The target is major sperm protein from Pristionchus.

Target sequence: MSTIKRGLKIEPEDIITFSGDLSKEVRVTFSVTNKSDQKLAYKIKCTKNDAFKISNAIDVIPSGQQRQITITYRPIAEEISDRHHIGIYYIPAPEGCTANSVWKEHYGPPCGEYRLRINMDPTQE

Starting nanobody, numbered sequentially along the chain like the target: DVQLQESGGGLVQAGGSLRLSCAASGSISSFKQMGWWRQAPGKEREFVARIKNDGSTRLADSVKGRFTISIDSAENTLALQMNRLKPEDTAVYYCFAWSGRFYWGQGTQVTVSS

Predicted starting complex, target first:
Amino acid sequence: MSTIKRGLKIEPEDIITFSGDLSKEVRVTFSVTNKSDQKLAYKIKCTKNDAFKISNAIDVIPSGQQRQITITYRPIAEEISDRHHIGIYYIPAPEGCTANSVWKEHYGPPCGEYRLRINMDPTQE
Amino acid sequence: DVQLQESGGGLVQAGGSLRLSCAASGSISSFKQMGWWRQAPGKEREFVARIKNDGSTRLADSVKGRFTISIDSAENTLALQMNRLKPEDTAVYYCFAWSGRFYWGQGTQVTVSS
Repeated sequence: MSTIKRGLKIEPEDIITFSGDLSKEVRVTFSVTNKSDQKLAYKIKCTKNDAFKISNAIDVIPSGQQRQITITYRPIAEEISDRHHIGIYYIPAPEGCTANSVWKEHYGPPCGEYRLRINMDPTQE
Repeated sequence: DVQLQESGGGLVQAGGSLRLSCAASGSISSFKQMGWWRQAPGKEREFVARIKNDGSTRLADSVKGRFTISIDSAENTLALQMNRLKPEDTAVYYCFAWSGRFYWGQGTQVTVSS
């Protein structure tokens, strides 16, 4: 019951980096692992959603399971500041529920959240 | 709007040298990085060299030891010194700046004859 704090492991932990020819679309993946003993529902958001599209942004994840999340960067004609991040939120998911139904009925803050700062460096590697 | 203008391209024999320059319409210190990409006919654009606002540099493996990138603060220009040129270096060279998006020059032709 008290073990769902820090219920996810996010890899990489703090920073997600987009590199290469950023005049084109670039895709980067990160992983989400359910480290708790409960099924969880997660939701993923970006502070700059006009430039970054998130695959599978709302889903359920059984105990011990892992998901690969793809973020697609699409170039836009404006400078993207270094203040943006990906937010990852989670709550318990009862059996038989969809992720959308669990989040729709949830009141109050999520059980936890993680942030990945977005780093863009077109000439790395 | 940001404008970048390359100069210094031309025809040179293999083994020769050229120095490219890139002038910016605003202060070059306002960009997080500047550098050069190149594109040979029928090929994808490829990275050549960049310098970041902290002074750190990176060069592509194919030009390491032959090319040097630098900033001339007094002239507000970016430079690419190209030594021991090879026919494989023949391309249009594009100056770029980056500050959360790309800015590109129009390109300058470098042709290395054998």

All structures and binding effects described here were computed, not measured, and may be mistaken.

## Ser99 to Tyr and Phe102 to Leu

The first variant changed Ser99 to Tyr and Phe102 to Leu, both in the nanobody's CDR3. Ser99 had only grazed the target's Glu79, while Phe102 had rested against its Leu22, Ser23 and Pro122. Predicted binding was much weaker than for the starting design, which remained the current lead. The model found no reliable placement for the variant, so neither substitution could be singled out.

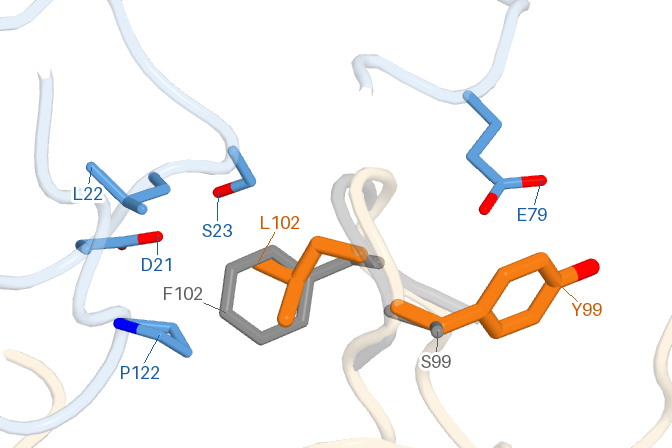
Ser99 to Tyr and Phe102 to Leu near the target's Leu22, Ser23, Glu79 and Pro122, with old side chains in gray, new ones in orange and target residues in blue. Here and below, any dashes link polar atoms that lie close in one sampled model; the description keeps to bonds found in a majority of the models.

## Phe96 to Tyr

Phe96, at the base of CDR3, lay against the target's Thr123 and was changed to Tyr. Predicted affinity fell sharply. Tyr96 only brushed the target's Pro122, and Thr123 lost both its packing with the binder's Gln33 and its backbone hydrogen bond with the binder's Arg58. The added hydroxyl probably did not fit a snug site and unsettled the neighboring contacts.

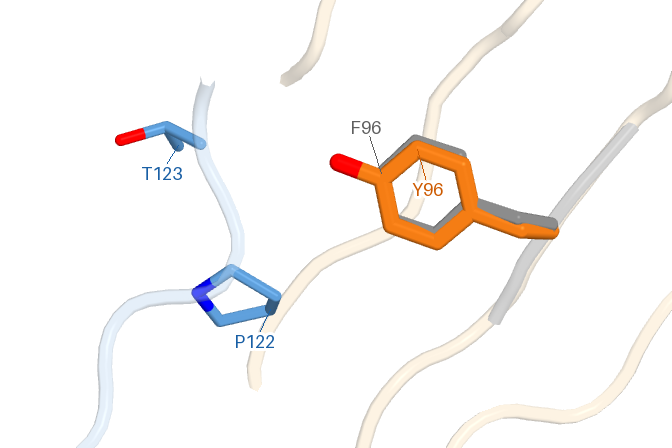
Phe96 to Tyr beside the target's Pro122 and Thr123.

## Arg101 to Phe

In CDR3, Arg101 was changed to Phe. The arginine had hydrogen-bonded to the backbone of the target's Ala77 and lain along Ala77, Glu78 and Glu79. By the model, this variant was far less likely to bind, and it was dropped. No dependable complex emerged. A rigid, nonpolar ring is plausibly a poor partner for this acidic loop and its backbone polar groups.

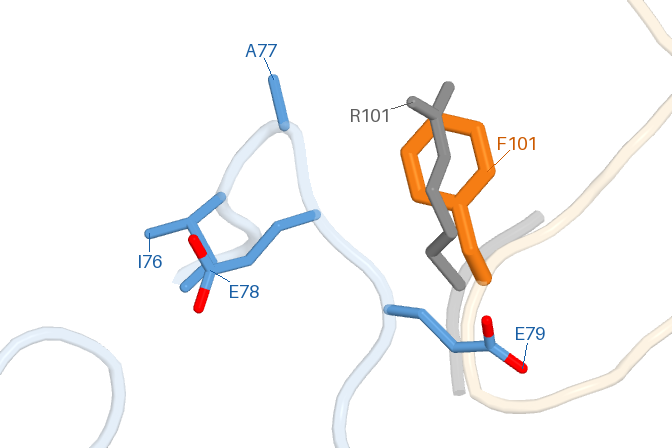
Arg101 to Phe beside the target's Ile76 through Glu79.

## Phe96 to Asp and Arg101 to Tyr

This variant combined Phe96 to Asp with Arg101 to Tyr, replacing the CDR3 residues that met the target's Thr123 and its Ala77 to Glu79 stretch, respectively. It underperformed the current lead badly in silico, and its position on the target was uncertain. Either a charge at a packing site or another ring against the acidic loop could have been responsible.

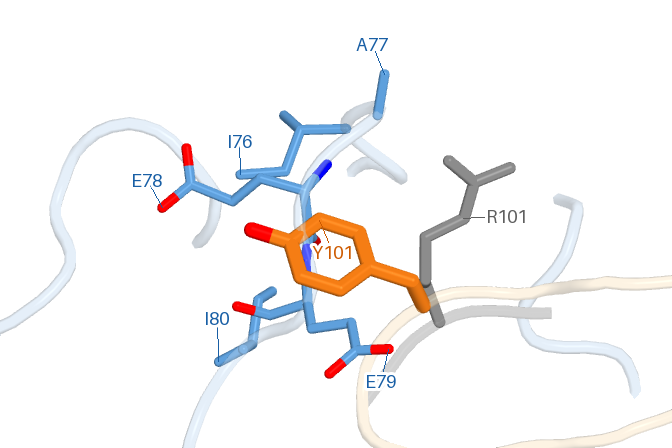
Arg101 to Tyr, overlaid on the earlier design's pose, near the target's Ile76 through Ile80.

## Arg58 to Tyr and Gly100 to Pro

Arg58 in CDR2 became Tyr, and Gly100 in CDR3 became Pro. Arg58 had hydrogen-bonded to the backbone of the target's Thr123 and touched Glu125, while Gly100 had made a main-chain hydrogen bond with the target's Ile80. The pair was predicted to impair binding severely, leaving no trustworthy pose. Proline restricts the backbone and lacks an amide hydrogen, so it may have broken the pairing with Ile80, although losing the arginine could have mattered as much.

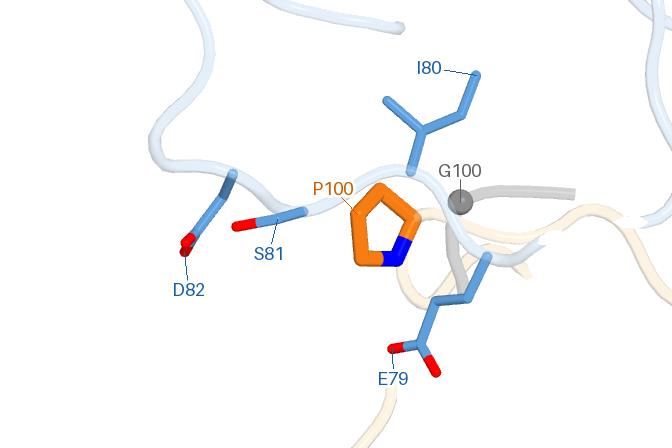
Gly100 to Pro near the target's Glu79 through Asp82.

## Arg101 to Gly and Phe102 to Thr

Adjacent CDR3 residues were changed together, Arg101 to Gly and Phe102 to Thr. The former had run along the target's Ala77 to Glu79, and the latter had covered its Leu22, Ser23 and Pro122. Predicted affinity increased, and this variant became the current lead.

Gly101 scarcely reached Glu79, and Thr102 packed only against Ser23. However, the binder's Ser99 now hydrogen-bonded to Glu79 and its framework Trp104 to Ser23, while the salt bridge from its Arg45 to the target's Asp21 disappeared. Shedding bulk may have let the loop settle so that neighboring residues could engage, though the credit could not be divided between the substitutions.

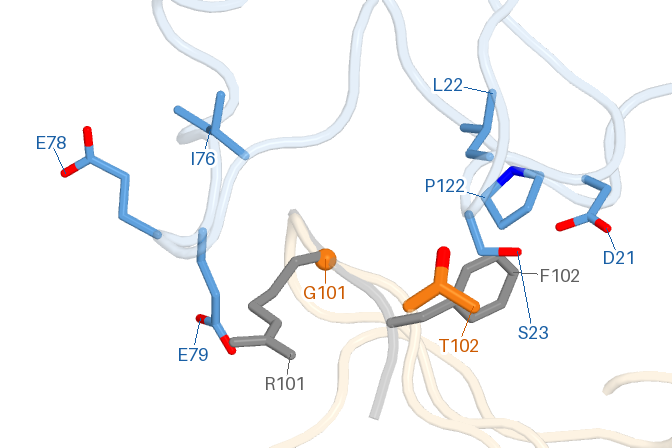
Arg101 to Gly and Phe102 to Thr among the target's Leu22, Ser23, Ile76, Glu78, Glu79 and Pro122.

## Phe96 to Ser and Tyr103 to Ile

On the new lead, Phe96 was changed to Ser and Tyr103 to Ile. These CDR3 rings had, respectively, packed against the target's Thr123 and hydrogen-bonded to its Glu79. Predicted binding was far weaker, and the variant could not be placed with confidence. Serine offers little packing surface and isoleucine has no hydroxyl, so either loss might explain the result.

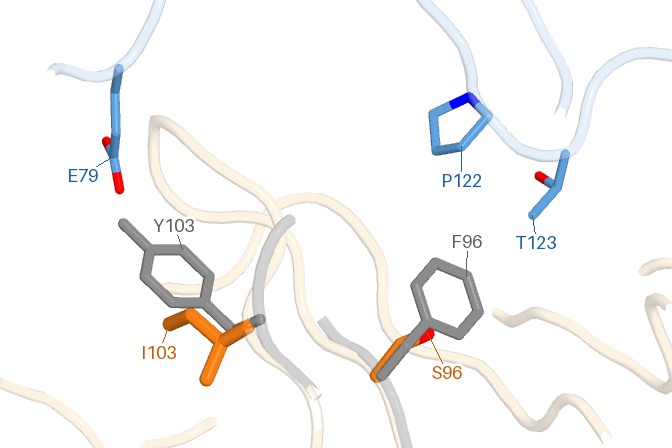
Phe96 to Ser and Tyr103 to Ile, overlaid on the earlier design's pose, with the target's Glu79, Pro122 and Thr123.

## Phe96 to Arg and Gly100 to Arg

Arginine replaced both Phe96, which sat against the target's Thr123, and Gly100, whose backbone paired with the target's Ile80. The model judged this variant much less likely to bind and gave no credible complex. Although the target is acidic nearby, extra positive charge did not help here, perhaps because one or both CDR3 sites lacked room for it.

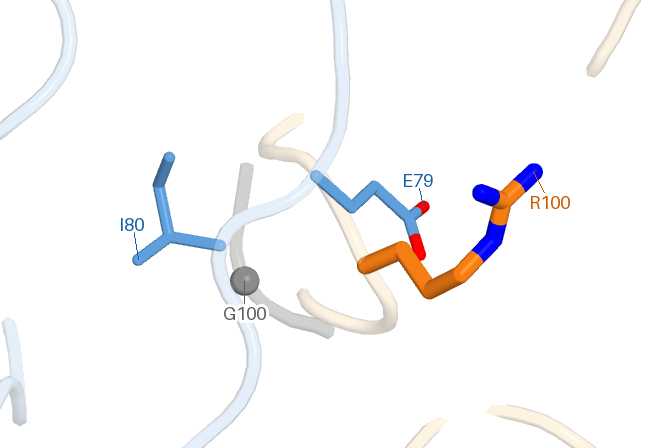
Gly100 to Arg, overlaid on the earlier design's pose, beside the target's Glu79 and Ile80.

## Gln33 to Phe

Gln33 in CDR1 was changed to Phe. Its amide had hydrogen-bonded to the target's Asp121 and Thr123, and it had packed against Pro122 and Thr123. Predicted affinity decreased, so Gln33 stayed.

The ring leaned on Asp121 and Pro122, and the binder's Phe47 gained a contact with the target's Gln124. But CDR2 lost the hydrogen bonds from Arg50 and Arg58 to Thr123, along with the salt bridge from Lys52 to Asp121. The glutamine seems to hold this segment of the target where CDR2 can reach it, which packing alone did not achieve.

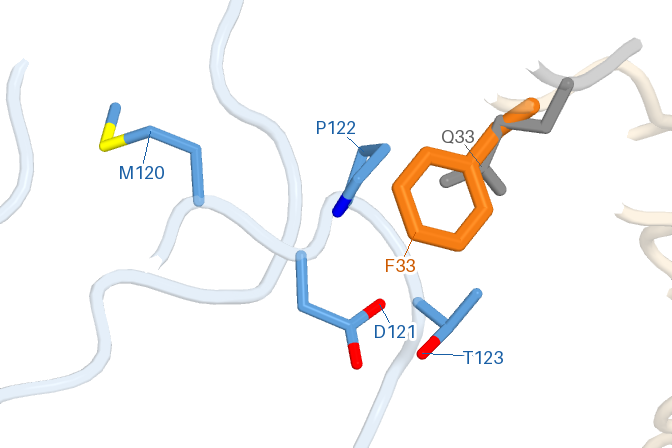
Gln33 to Phe beside the target's Met120 through Thr123.

## Phe96 to Ser and Trp98 to Leu

Here Phe96 to Ser was paired with Trp98 to Leu in CDR3. Phe96 had contacted the target's Thr123, and Trp98 had spanned its Leu22, Met120 and Pro122. In silico the variant fell far short of the current lead, with no reliable binding arrangement. Shrinking both rings probably removed too much of the interface's hydrophobic center, though their separate contributions were not resolved.

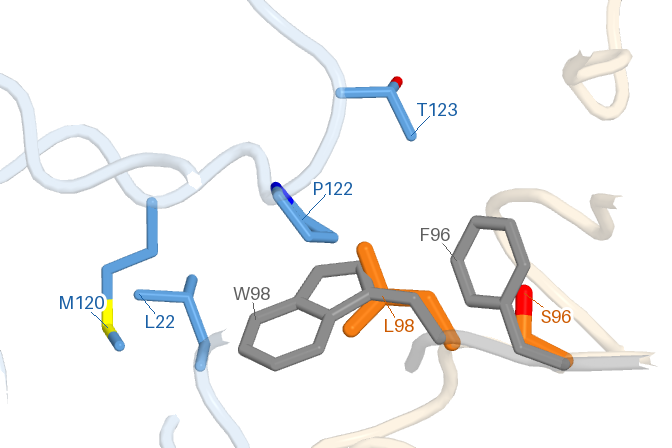
Phe96 to Ser and Trp98 to Leu, overlaid on the earlier design's pose, with the target's Leu22, Met120, Pro122 and Thr123.

## Gly101 to Thr

Gly101 in CDR3, which made only glancing contact with the target's Glu79, was changed to Thr. This was predicted to improve binding, and the variant became the current lead. Thr101 hydrogen-bonded to the backbone of the target's Ile76 and packed against Glu79, although the binder's Lys32 lost its salt bridge with the target's Asp82. A short side chain with a hydroxyl apparently suited the loop, reaching its backbone without the bulk of a ring.

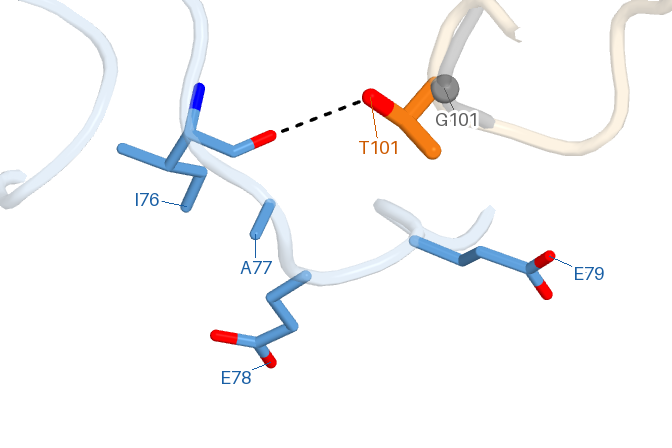
Gly101 to Thr beside the target's Ile76 through Glu79.

## Met34 to Ile and Ser99 to Asn

Met34 in CDR1 became Ile, and Ser99 in CDR3 became Asn. Met34 had no persistent contact with the target, whereas Ser99 hydrogen-bonded to the target's Glu79. Predicted binding was stronger, and both substitutions were carried into the current lead.

Ile34 likewise stayed clear of the target, Asn99 merely skimmed Glu79, and the binder's framework Trp37 gained packing against the target's Pro122. These contacts do not readily explain the gain. Residue 34 usually points into a nanobody's core, so an indirect effect on loop positioning is possible.

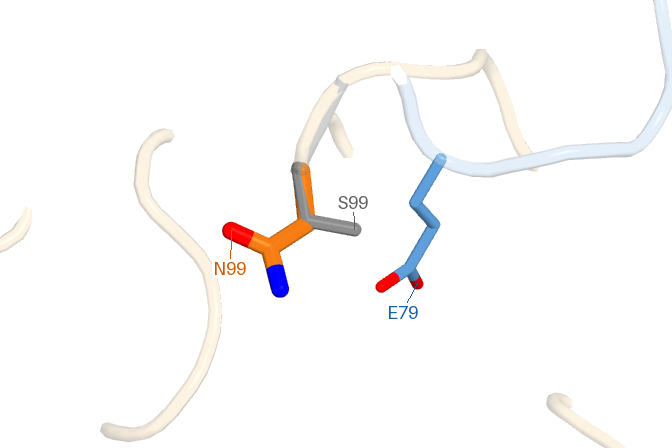
Ser99 to Asn beside the target's Glu79.

## Thr101 to Val and Tyr103 to Trp

The CDR3 substitutions Thr101 to Val and Tyr103 to Trp were made together. Thr101 had hydrogen-bonded to the backbone of the target's Ile76 and lain along Ala77 to Glu79, and Tyr103 had both packed against and hydrogen-bonded to Glu79. Predicted affinity dropped steeply.

Val101 touched only Glu78, and Trp103 made no lasting contact. The binder's Trp37 and Phe47 picked up contacts around the target's Thr123 and Gln124, but its Gln33 lost the hydrogen bonds to Asp121 and Thr123. Removing both hydroxyls may have released the acidic loop and let the binder slip.

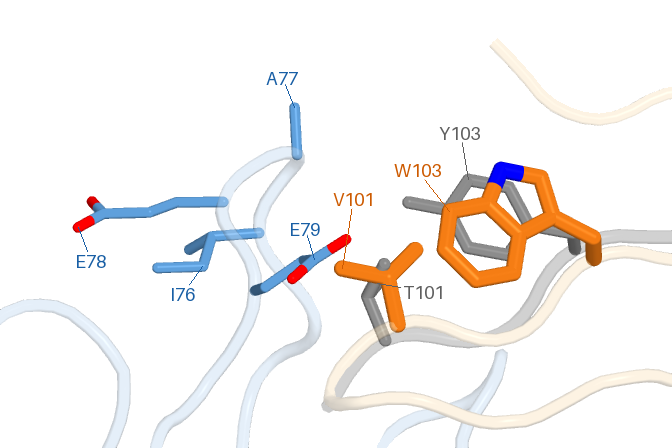
Thr101 to Val and Tyr103 to Trp near the target's Ile76 through Glu79.

## Phe96 to Tyr and Tyr103 to Phe

This variant changed Phe96 to Tyr and Tyr103 to Phe. In the current lead, Phe96 rested on the target's Pro122 and Thr123, and Tyr103 held its Glu79. The model rated binding as far less likely.

Tyr96 hardly reached Thr123, and Phe103 had no steady partner. The binder's Gln33 and Trp37 also stopped packing against Thr123 and Pro122, respectively. Since Phe96 to Tyr had been very costly alone, the result does not establish how much the hydroxyl of Tyr103 was worth.

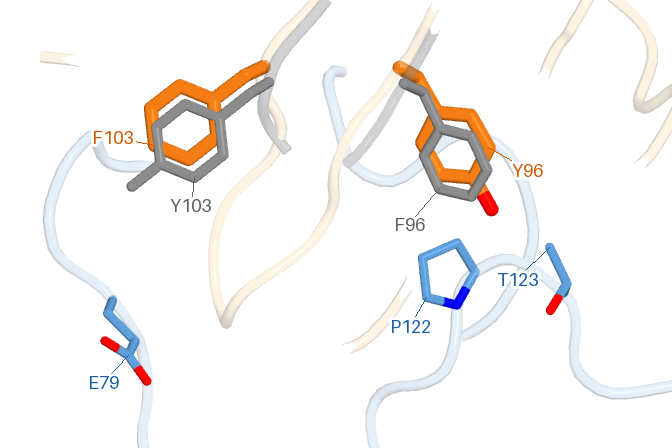
Phe96 to Tyr and Tyr103 to Phe with the target's Glu79, Pro122 and Thr123.

## Thr102 to Met

Thr102 in CDR3, which sat against the target's Ser23, was changed to Met. The variant underperformed the current lead in silico.

Met102 reached Leu22, Ser23 and Pro122, as the original phenylalanine had, and the binder's Trp37 gained contacts with Pro122 and Thr123. Its Gln33, however, traded the hydrogen bonds to Asp121 and Thr123 for one to the target's Met120 backbone. The longer side chain probably nudged this segment out of register, so broader packing came at the expense of the polar network.

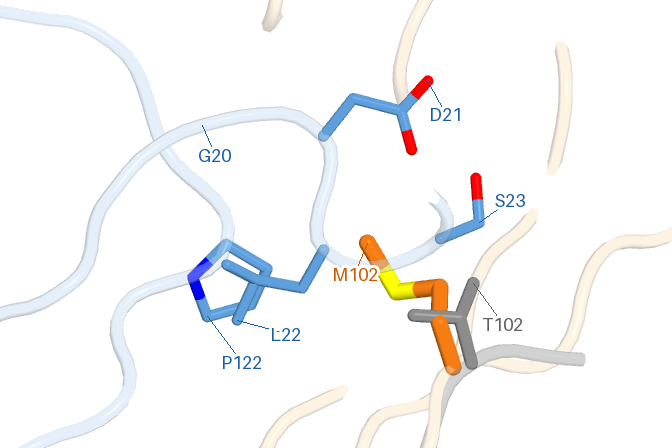
Thr102 to Met among the target's Gly20 through Ser23 and Pro122.

## Lys32 to His and Tyr103 to His

Histidine replaced Lys32 in CDR1 and Tyr103 in CDR3. Lys32 by now only grazed the target's Asp82, while Tyr103 packed against and hydrogen-bonded to its Glu79. The combination was predicted to impair binding greatly, and no well-defined complex resulted. The shorter histidine may have failed to reach Glu79, but a contribution from position 32 could not be excluded.

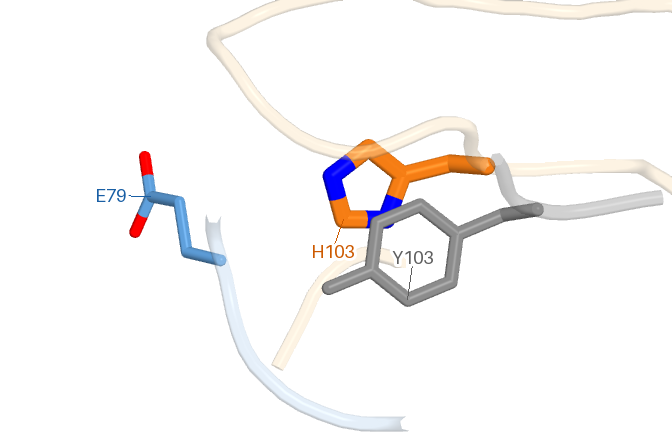
Tyr103 to His beside the target's Glu79.

## Lys32 to Glu and Arg58 to Lys

Lys32 in CDR1 was changed to Glu, and Arg58 in CDR2 to Lys. Lys32 lay at the edge of contact with the target's Asp82, and Arg58 hydrogen-bonded to the Thr123 backbone and formed a salt bridge with Glu125. Predicted binding became much weaker.

The nanobody adopted a different pose, with Glu32 forming salt bridges to the target's Lys43 and Lys45, and Lys58 resting on the target's Tyr107. Repulsion from Asp82, or lysine's inability to reproduce arginine's hydrogen bonding, may have disfavored the original site.

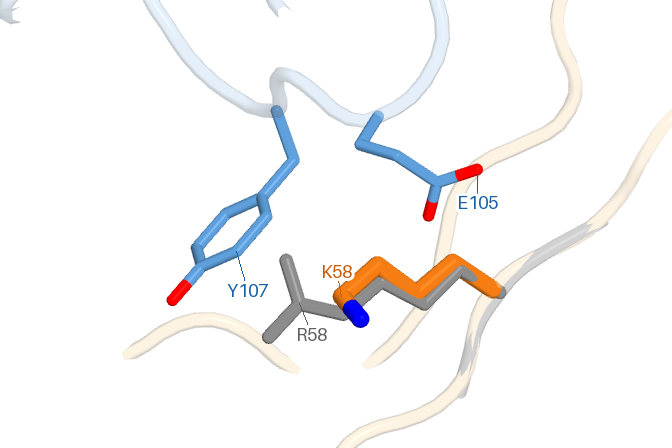
Arg58 to Lys, with the old binder overlaid on the new pose, near the target's Glu105 and Tyr107.

## Arg50 to Ser and Thr102 to Ile

Arg50 in CDR2 became Ser, and Thr102 in CDR3 became Ile. Arg50 had hydrogen-bonded to and packed against the target's Thr123, and Thr102 had touched its Ser23. Predicted affinity decreased greatly, and the current lead was kept.

Ser50 scarcely contacted Thr123, while Ile102 still met Ser23. The binder's Trp37 gained packing against Thr123, but its Gln33 again lost its hold on Asp121 and Thr123. Serine was probably too short to replace the arginine, though the similar rearrangement with Met102 suggests that Ile102 could also have contributed.

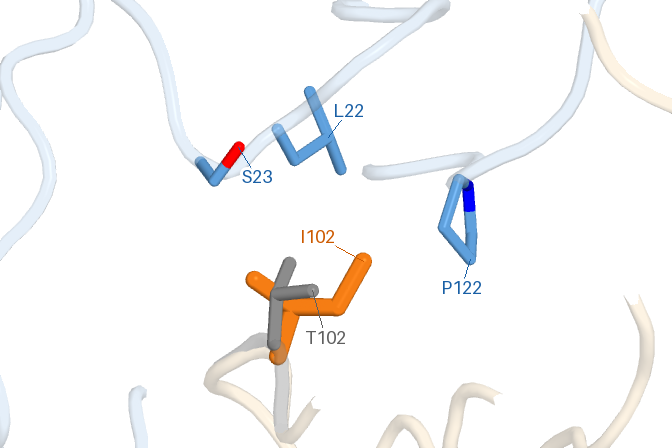
Thr102 to Ile near the target's Leu22, Ser23 and Pro122.

## What the predictions favor

The best design overall carried Met34 to Ile, Ser99 to Asn, Arg101 to Thr and Phe102 to Thr. Its predicted binding was much stronger than that of the starting nanobody, and its interface was modelled with confidence.

Final sequence: DVQLQESGGGLVQAGGSLRLSCAASGSISSFKQIGWWRQAPGKEREFVARIKNDGSTRLADSVKGRFTISIDSAENTLALQMNRLKPEDTAVYYCFAWNGTTYWGQGTQVTVSS

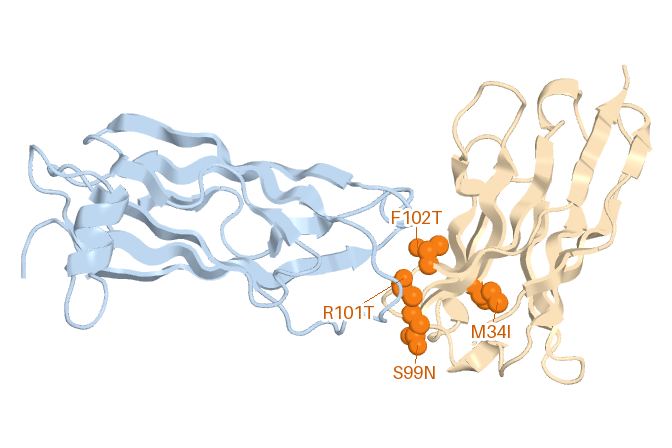
The final complex, with the target in pale blue, the binder in pale orange and the side chains that differ from the start as orange spheres.

The predictions favor a polar network around the target's Asp121 to Glu125. The binder's Gln33 hydrogen-bonded to Asp121 and Thr123, Arg50 to Thr123 and Arg58 to its backbone, while Lys52 and Arg58 formed salt bridges with Asp121 and Glu125, respectively. Beside this network they favor aromatic packing, with the binder's Trp37, Phe47, Phe96 and Trp98 covering the target's Gly20 to Leu22, Met120, Pro122 and Thr123.

At the target's Ile76 to Ile80 loop, the favored binder offered Gly100 for backbone pairing, a small hydroxyl-bearing Thr101, and Tyr103 for Glu79, although positions 100 and 103 were only changed alongside others. A compact Thr102 met the target's Ser23, to which the binder's Trp104 also hydrogen-bonded.

Single substitutions argue against a ring at binder position 33 or 101, an added hydroxyl on Phe96 and a long hydrophobic side chain at 102. More generally, the predictions disfavor extra packing that costs the hydrogen bonds to the target's Asp121 and Thr123.